The target is a DUF968 domain-containing protein from Hyphomicrobiales: MGFAVNRPSTAFSLSPTDRKRPAKKDADYLKWLHELPCVVTGVRPVDPAHVSYADPRYGKRERGKSEKADDRWAVPLCRAEHDKQHSMDERAYWQSVGIDPLQVALAIYGVKGDNTMAEIIIRNARQKP

The starting antibody Fv, with its heavy chain (HC) and light chain (LC) each numbered sequentially, is: VH: QVQLVQSGAEVKKPGASVKVSCKASGYDFRFHPISWVRQAPGQGLEWMGVIVTGFFADYAQKLQGRVTMTTDTSTSTAYMELRSLRSDDTAVYYCARFQPSKNDVWGQGTTVTVSS VL: DIQMTQSPSSLSASVGDRVTITCRASEDISRKISWYQQKPGKAPKLLIYAASKLQTGVPSRFSGSGSGTDFTLTISSLQPEDFATYYCQQTYGIRTFGQGTKLEIK

The predicted pose of the binder on its target:
Amino acid sequence: MGFAVNRPSTAFSLSPTDRKRPAKKDADYLKWLHELPCVVTGVRPVDPAHVSYADPRYGKRERGKSEKADDRWAVPLCRAEHDKQHSMDERAYWQSVGIDPLQVALAIYGVKGDNTMAEIIIRNARQKP
Amino acid sequence: QVQLVQSGAEVKKPGASVKVSCKASGYDFRFHPISWVRQAPGQGLEWMGVIVTGFFADYAQKLQGRVTMTTDTSTSTAYMELRSLRSDDTAVYYCARFQPSKNDVWGQGTTVTVSS
Amino acid sequence: DIQMTQSPSSLSASVGDRVTITCRASEDISRKISWYQQKPGKAPKLLIYAASKLQTGVPSRFSGSGSGTDFTLTISSLQPEDFATYYCQQTYGIRTFGQGTKLEIK
């Protein structure tokens, strides 16, 4: 009979929730996004645009400005809009175009590989006020 | 385990409406659309539409104007309402979890009988 | 809409037989087709997706093949539980089903 001696490890004030985890990769998803039209303009070609900010409605945690989000939180943007997004605050950009990119990313990822459904989702997102 | 459980059978008169529920469990309802498919007696499967959970629905052209698909994410339930019922709307109505290139989980079906 | 035409409409077979069911699309749908089995009074059950990928829990005697417009579902050695109606569905565009193939005991 005896008690284990509990010593604080070399743990600092940091907890597991303070650590940044590596972004989850999905290279096939990012490749597939290139087949889709821009979520803002409907034009092609596009690049994947990762969304970093948090939204508890979708279970998404905040990522730092220079830190990539998980690949599932990417949406297709044409070069012009991607450049515009990079030139301003990320939330402000999406607010200015009237699109919830996290809702779009969640929906598009749910239909990964289905171009018909993804294009319907993108068209619906562009038509919302 | 993933399940879709539908509401019970309904008998309706022509001109009425019916609303079928489809309660999901065993997965995160927000991340998967729900397809609706019907089957008239002795007939094949007919795709009715899809609801992107918490977002919007897309309907078969034949049913445009008569059908509404909705979801309630707080109860993990999808709904399909068909209005202005006709006798040829008599069918078993199924919900199915949408996945890319497939519908992998199906509800048990809801029989709707439309008769005078 | 993309039309899916199944053949045959029905067939009779014995346990142990090799059975082939075909589906033709009205336009090129790549490999965007799925196959379902339905028993009387039951919901359809997914067998094959993306033309040839076997759904989890489906016996390996089921296989699918094809690309473009012509597709097949094959049951290599028919079992008593395989007597059912089979449907193809294209997933390239707005979903449509084939009319079904009823497989009966000879």

All structures and binding effects here are computed predictions that only experiments could confirm.

Under the first replacements, HC Phe98 to Met, LC Gly93 to Ser and LC Arg95 to Val, predicted binding is far worse. In the starting design, our baseline, HC Phe98 rests against target Val111 and Met117, LC Gly93 grazes target Thr116, and LC Arg95 forms a salt bridge with target Asp114. The variant cannot be placed reliably, so losing the ring or the charge is only a plausible cause.

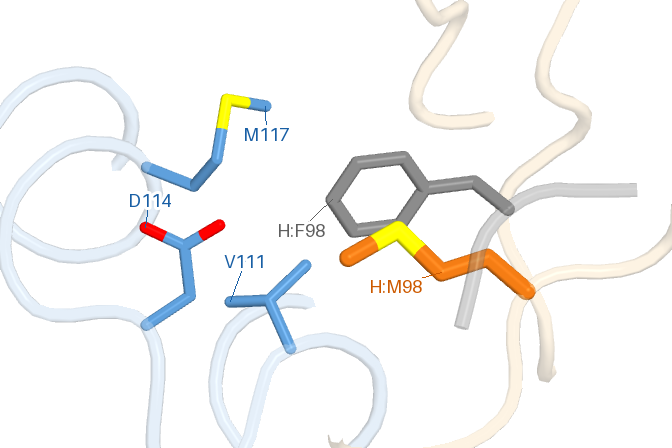
HC Phe98 to Met, with the old side chain gray, the new one orange, and target Val111, Asp114 and Met117 blue. Here and below, any dashes link polar atoms that lie close in one sampled model; the text goes by what most predictions agree on, which may be fewer bonds.

The variant combining HC Phe55 to Pro, HC Pro100 to Leu and LC Ile94 to Val is expected to bind much more weakly than the baseline. HC Phe55 spans target Gln103, Ala107, Ala125 and Lys128, whereas proline keeps only Gln103. HC Pro100 sits against target Val111 and Lys112, but leucine merely brushes Lys112. LC Val94 loses faint contacts with target Thr116 and Ile120, and the antibody shifts.

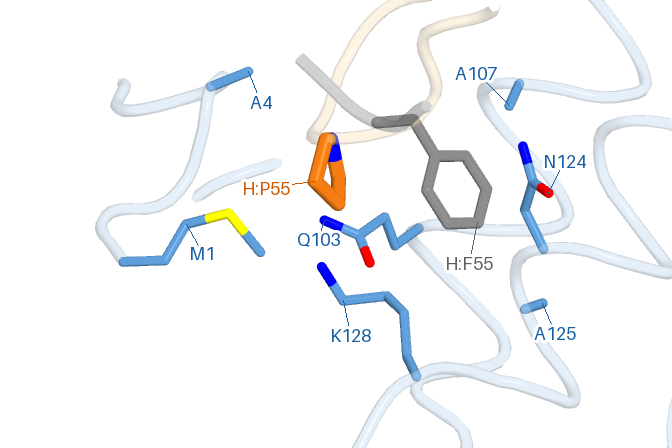
HC Phe55 to Pro, near target Gln103, Ala107, Ala125 and Lys128.

Introducing HC Phe31 to Tyr, HC Phe56 to Trp and LC Ile94 to Ala is predicted to lower binding sharply. In the baseline, HC Phe31 meets target Leu106, and HC Phe56 lies across target Ile120, Ile121 and Asn124. Larger aromatic side chains might crowd these surfaces, but the variant has no dependable modelled arrangement in which to check.

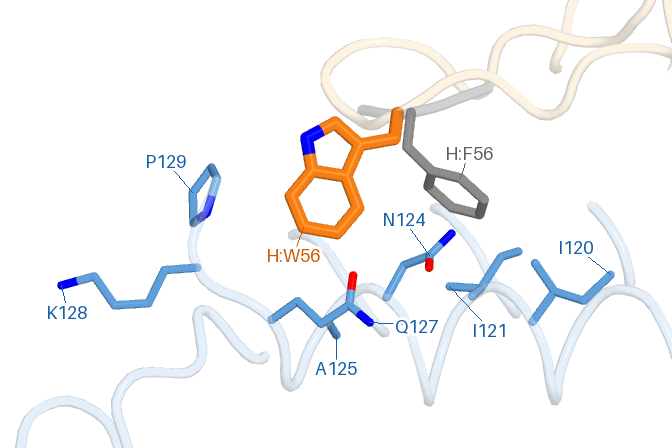
HC Phe56 to Trp, beside target Ile120, Ile121 and Asn124.

With HC Pro100 to Asn alone, computed affinity decreases. Proline's snug fit against target Val111 and Lys112 gives way to glancing contacts with Gly110 and Lys112. HC Phe98 also loses target Met117, although some packing is gained elsewhere. The compact, rigid proline probably both covers the valine and holds its loop in shape.

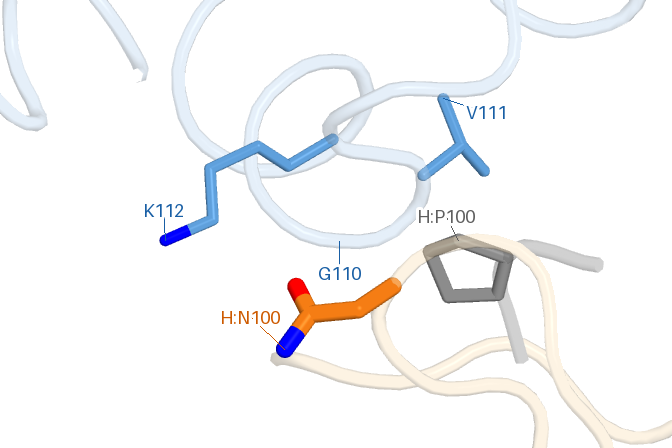
HC Pro100 to Asn, with target Gly110, Val111 and Lys112.

What HC Phe55 to Leu produces is weaker predicted binding. Leucine retains target Gln103 but gives up Ala107, Ala125 and Lys128. Both side chains are hydrophobic, so this isolated replacement suggests that the helical surface here favors the reach and flat face of an aromatic ring.

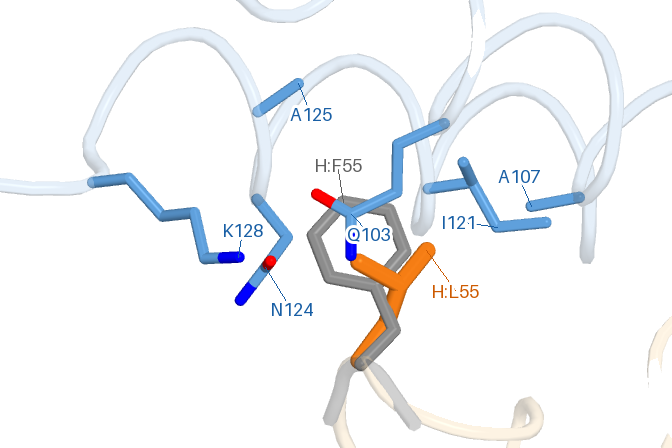
HC Phe55 to Leu, among target Gln103, Ala107, Ala125 and Lys128.

Under HC Thr53 to Asn, LC Tyr92 to Ser and LC Arg95 to Tyr, modelled binding is far worse. HC Thr53 has no lasting target contact, and LC Tyr92 hydrogen bonds to target Thr116 through its backbone, as serine also could. Removing the charge that pairs with target Asp114 is therefore a natural suspect, though the variant's position is too uncertain to tell.

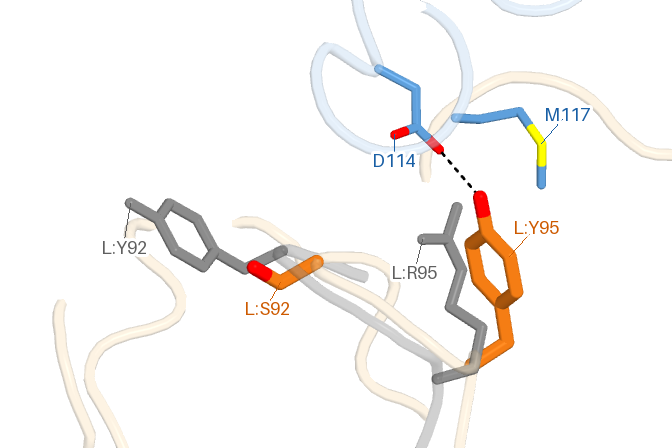
LC Arg95 to Tyr and LC Tyr92 to Ser, with target Asp114 and Met117.

The variant with HC Phe98 to His, LC Lys32 to Ser and LC Ile94 to Thr is expected to show much weaker binding than the baseline. Histidine offers a more polar ring to target Val111 and Met117, and serine is probably too short to copy the lysine's hydrogen bond to the target Gly113 backbone. No trustworthy complex emerges to support either idea, and the starting design remains the baseline.

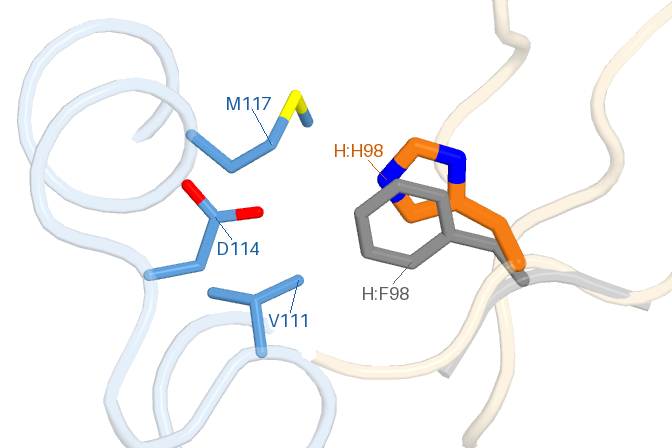
HC Phe98 to His, overlaid on the earlier design's pose, with target Val111, Asp114 and Met117.

Introducing HC Asp58 to Tyr raises predicted binding, and this variant becomes the baseline. Both residues lie against target Ile120, so the contacts alone do not explain the gain. A reasonable inference is that an aromatic ring is a better neighbor for this hydrophobic side chain than a carboxylate, which is costly to shield from water.

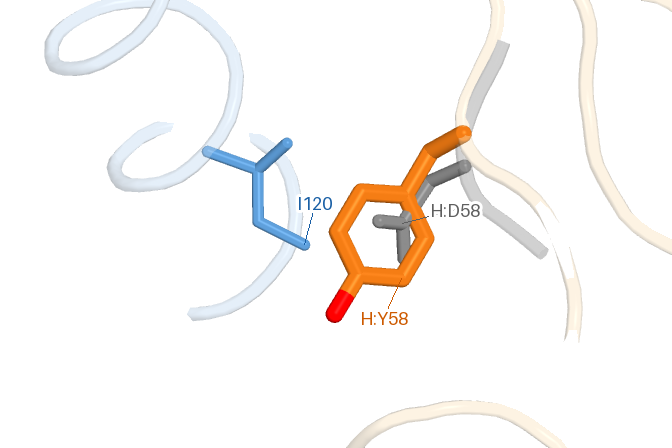
HC Asp58 to Tyr, next to target Ile120.

With HC Pro33 to Ala, LC Gly93 to Leu and LC Arg95 to Tyr, affinity is predicted to fall steeply. In the baseline, HC Pro33 only skims target Gly110 and Val111, as LC Gly93 does target Thr116. The variant's placement is unresolved. It again lacks the charged partner for target Asp114, but replacing proline and glycine could also reshape the loops.

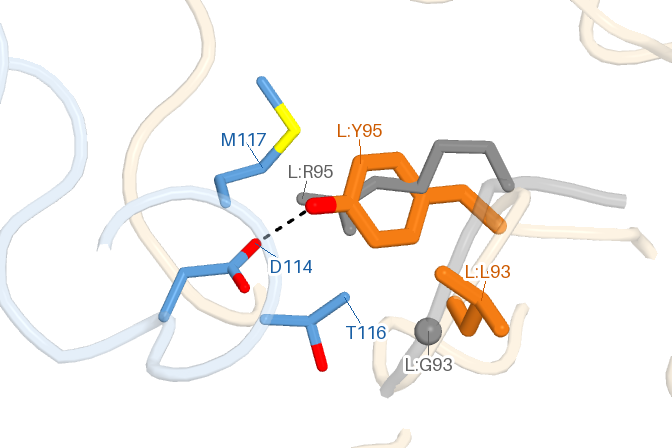
LC Arg95 to Tyr and LC Gly93 to Leu, near target Asp114, Thr116 and Met117.

What HC Arg30 to Gly, HC Gly54 to Asp and HC Tyr58 to Asn produce together is weaker computed binding. Hydrogen bonds disappear between HC Arg30 and the target Arg57 backbone, and between the HC Gly54 backbone and target Gln103. The antibody moves, and HC Asn58 meets target Met117 instead of Ile120. Giving up the newly acquired ring may contribute, but this step cannot separate the effects.

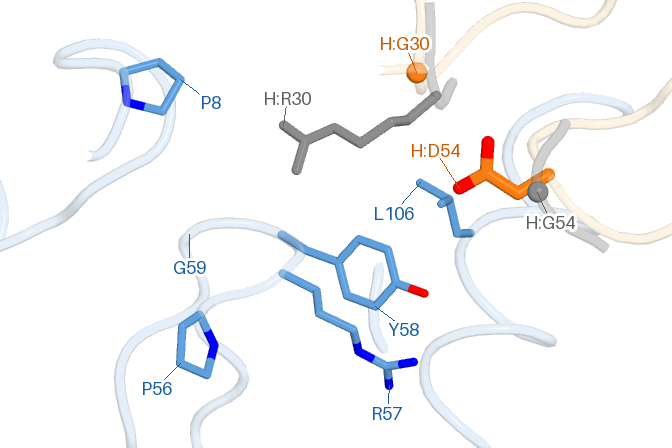
HC Arg30 to Gly and HC Gly54 to Asp, with target Arg57, Tyr58 and Leu106.

Under HC Phe98 to Met, LC Tyr92 to Ser and LC Ile94 to Leu, predicted binding is much worse. HC Met98 keeps target Val111 but loses Met117, which LC Leu94 and HC Tyr58 now contact. LC Ser92 preserves the backbone bond to target Thr116. However, HC Phe56 loses target Ile121 and LC Lys32 loses its bond to target Gly113, and the new packing apparently cannot compensate.

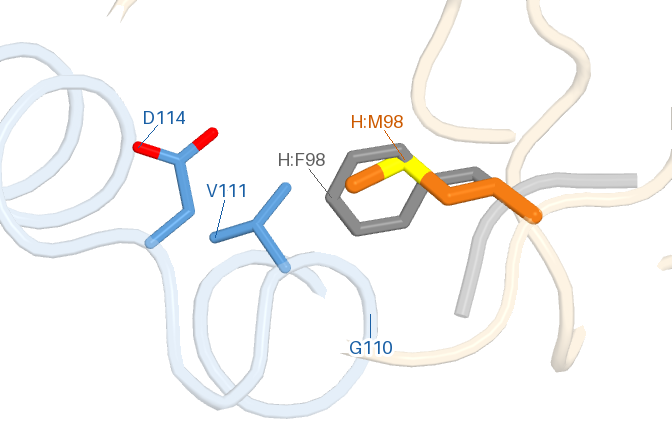
HC Phe98 to Met, with the old binder overlaid on the new pose beside target Gly110, Val111 and Asp114.

The variant carrying HC Phe31 to Met, HC Phe55 to Val and HC Phe56 to Ile is expected to bind far more weakly than the baseline. HC Met31 trades target Leu106 for Tyr109, HC Val55 keeps target Gln103 but not Ala107, and HC Ile56 only grazes target Ala107 and Ile121. The antibody shifts and sheds its hydrogen bonds to target Gln103 and Gly113. Together, the rings seem to seat it on the helices.

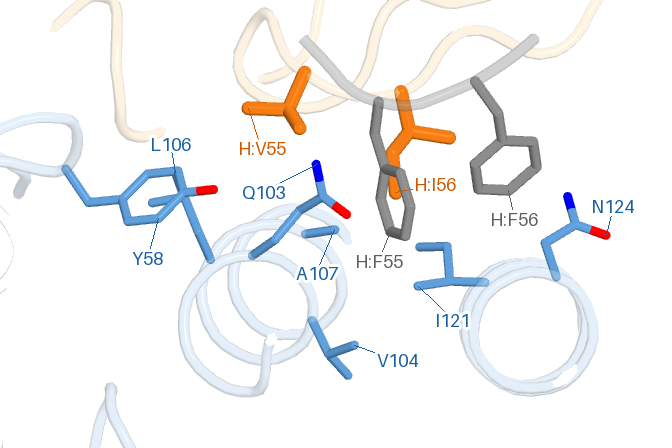
HC Phe55 to Val and HC Phe56 to Ile, near target Gln103, Ala107, Ile121 and Asn124.

Introducing HC Arg30 to Lys, HC Phe55 to Ile and LC Tyr92 to Pro lowers modelled binding. The lysine does not keep the bond to target Arg57, the isoleucine loses target Ala107, and the proline gives up the backbone bond to target Thr116. As the antibody repositions, LC Gly93 gains a backbone bond to target Asp114, while LC Lys32 releases target Gly113.

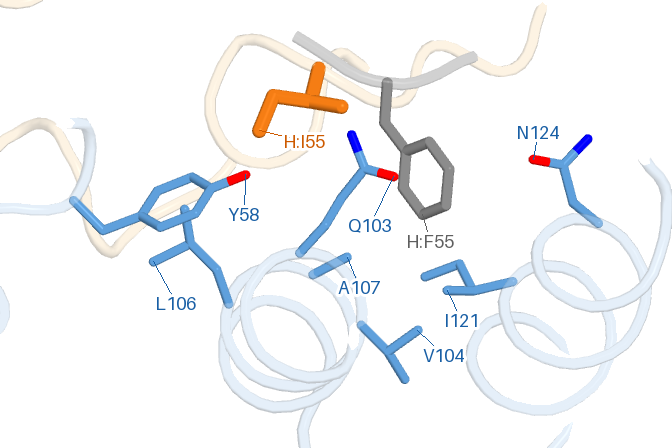
HC Phe55 to Ile, with target Gln103, Val104 and Ala107.

With HC Arg30 to Ile, HC His32 to Tyr and HC Phe55 to Tyr, predicted affinity increases, and all three join HC Tyr58 in the baseline. HC Ile30 exchanges the hydrogen bond to target Arg57 for packing against the target's own Tyr58. HC Tyr55 keeps a ring against target Gln103 and Ala107, while HC position 32 makes no persistent target contact before or after. The new hydrophobic contact could explain the gain, but none of these replacements is tested alone.

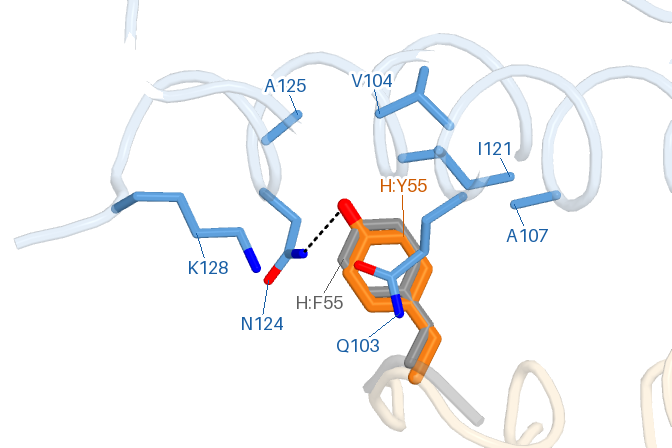
HC Phe55 to Tyr, among target Gln103, Ala107, Ile121 and Asn124.

What HC Pro100 to Asn, LC Ile33 to Leu and LC Arg95 to Tyr produce is much weaker predicted binding, so the baseline stands. HC Asn100 again loses target Val111, and LC position 33 stays out of steady contact. LC Tyr95 hydrogen bonds to target Asp114 and leans on Met117, but cannot form a salt bridge. In the shifted complex, HC Val50 and HC Phe98 both lose target Met117.

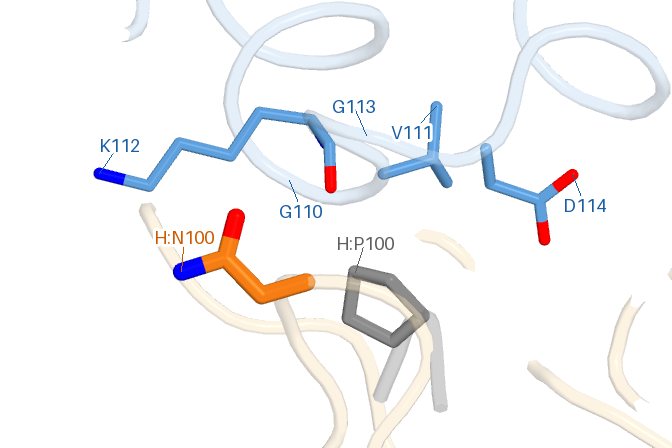
HC Pro100 to Asn, beside target Val111, Lys112 and Asp114.

The best design overall carries HC Arg30 to Ile, HC His32 to Tyr, HC Phe55 to Tyr and HC Asp58 to Tyr. Its interface is confidently modelled, and it is predicted to bind far better than the start.

Its sequence is: VH: QVQLVQSGAEVKKPGASVKVSCKASGYDFIFYPISWVRQAPGQGLEWMGVIVTGYFAYYAQKLQGRVTMTTDTSTSTAYMELRSLRSDDTAVYYCARFQPSKNDVWGQGTTVTVSS VL: DIQMTQSPSSLSASVGDRVTITCRASEDISRKISWYQQKPGKAPKLLIYAASKLQTGVPSRFSGSGSGTDFTLTISSLQPEDFATYYCQQTYGIRTFGQGTKLEIK

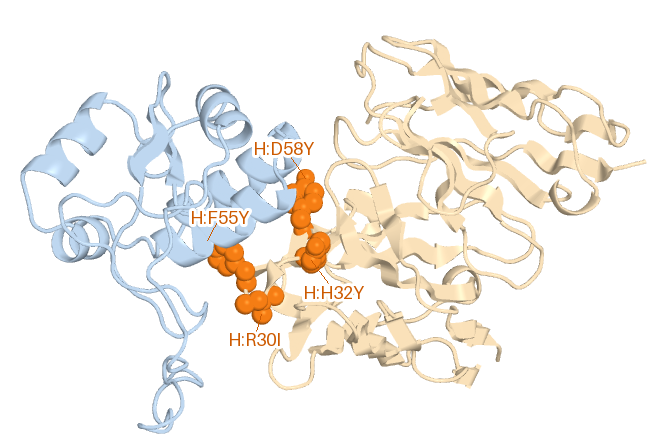
The whole final complex, with the target pale blue, the binder pale orange and side chains that differ from the start as orange spheres.

For this target, the predictions favor a hydrophobic, largely aromatic heavy-chain surface against the helices. That means Phe or Tyr at HC 55 for target Gln103 and Ala107, Phe at HC 56 for target Ile120, Ile121 and Asn124, and Tyr rather than Asp at HC 58 for target Ile120. HC Phe31 covers target Arg72 and Leu106, with HC Ile30 accommodated against target Tyr58. HC Val50, Phe98 and Pro100 surround the patch formed by target Val111 and Met117.

On the light chain, they favor keeping the polar contacts: LC Arg95 with target Asp114, LC Lys32 with the target Gly113 backbone, and the LC Tyr92 backbone with target Thr116.

The clearest things to avoid, because single replacements isolate them, are leucine at HC 55 and asparagine at HC 100. Other nonaromatic residues at HC 55, removal of the LC Arg95 charge, and replacement of HC Phe31, HC Phe56, HC Phe98 or LC Ile94 are also disfavored, although that evidence comes only from combined replacements.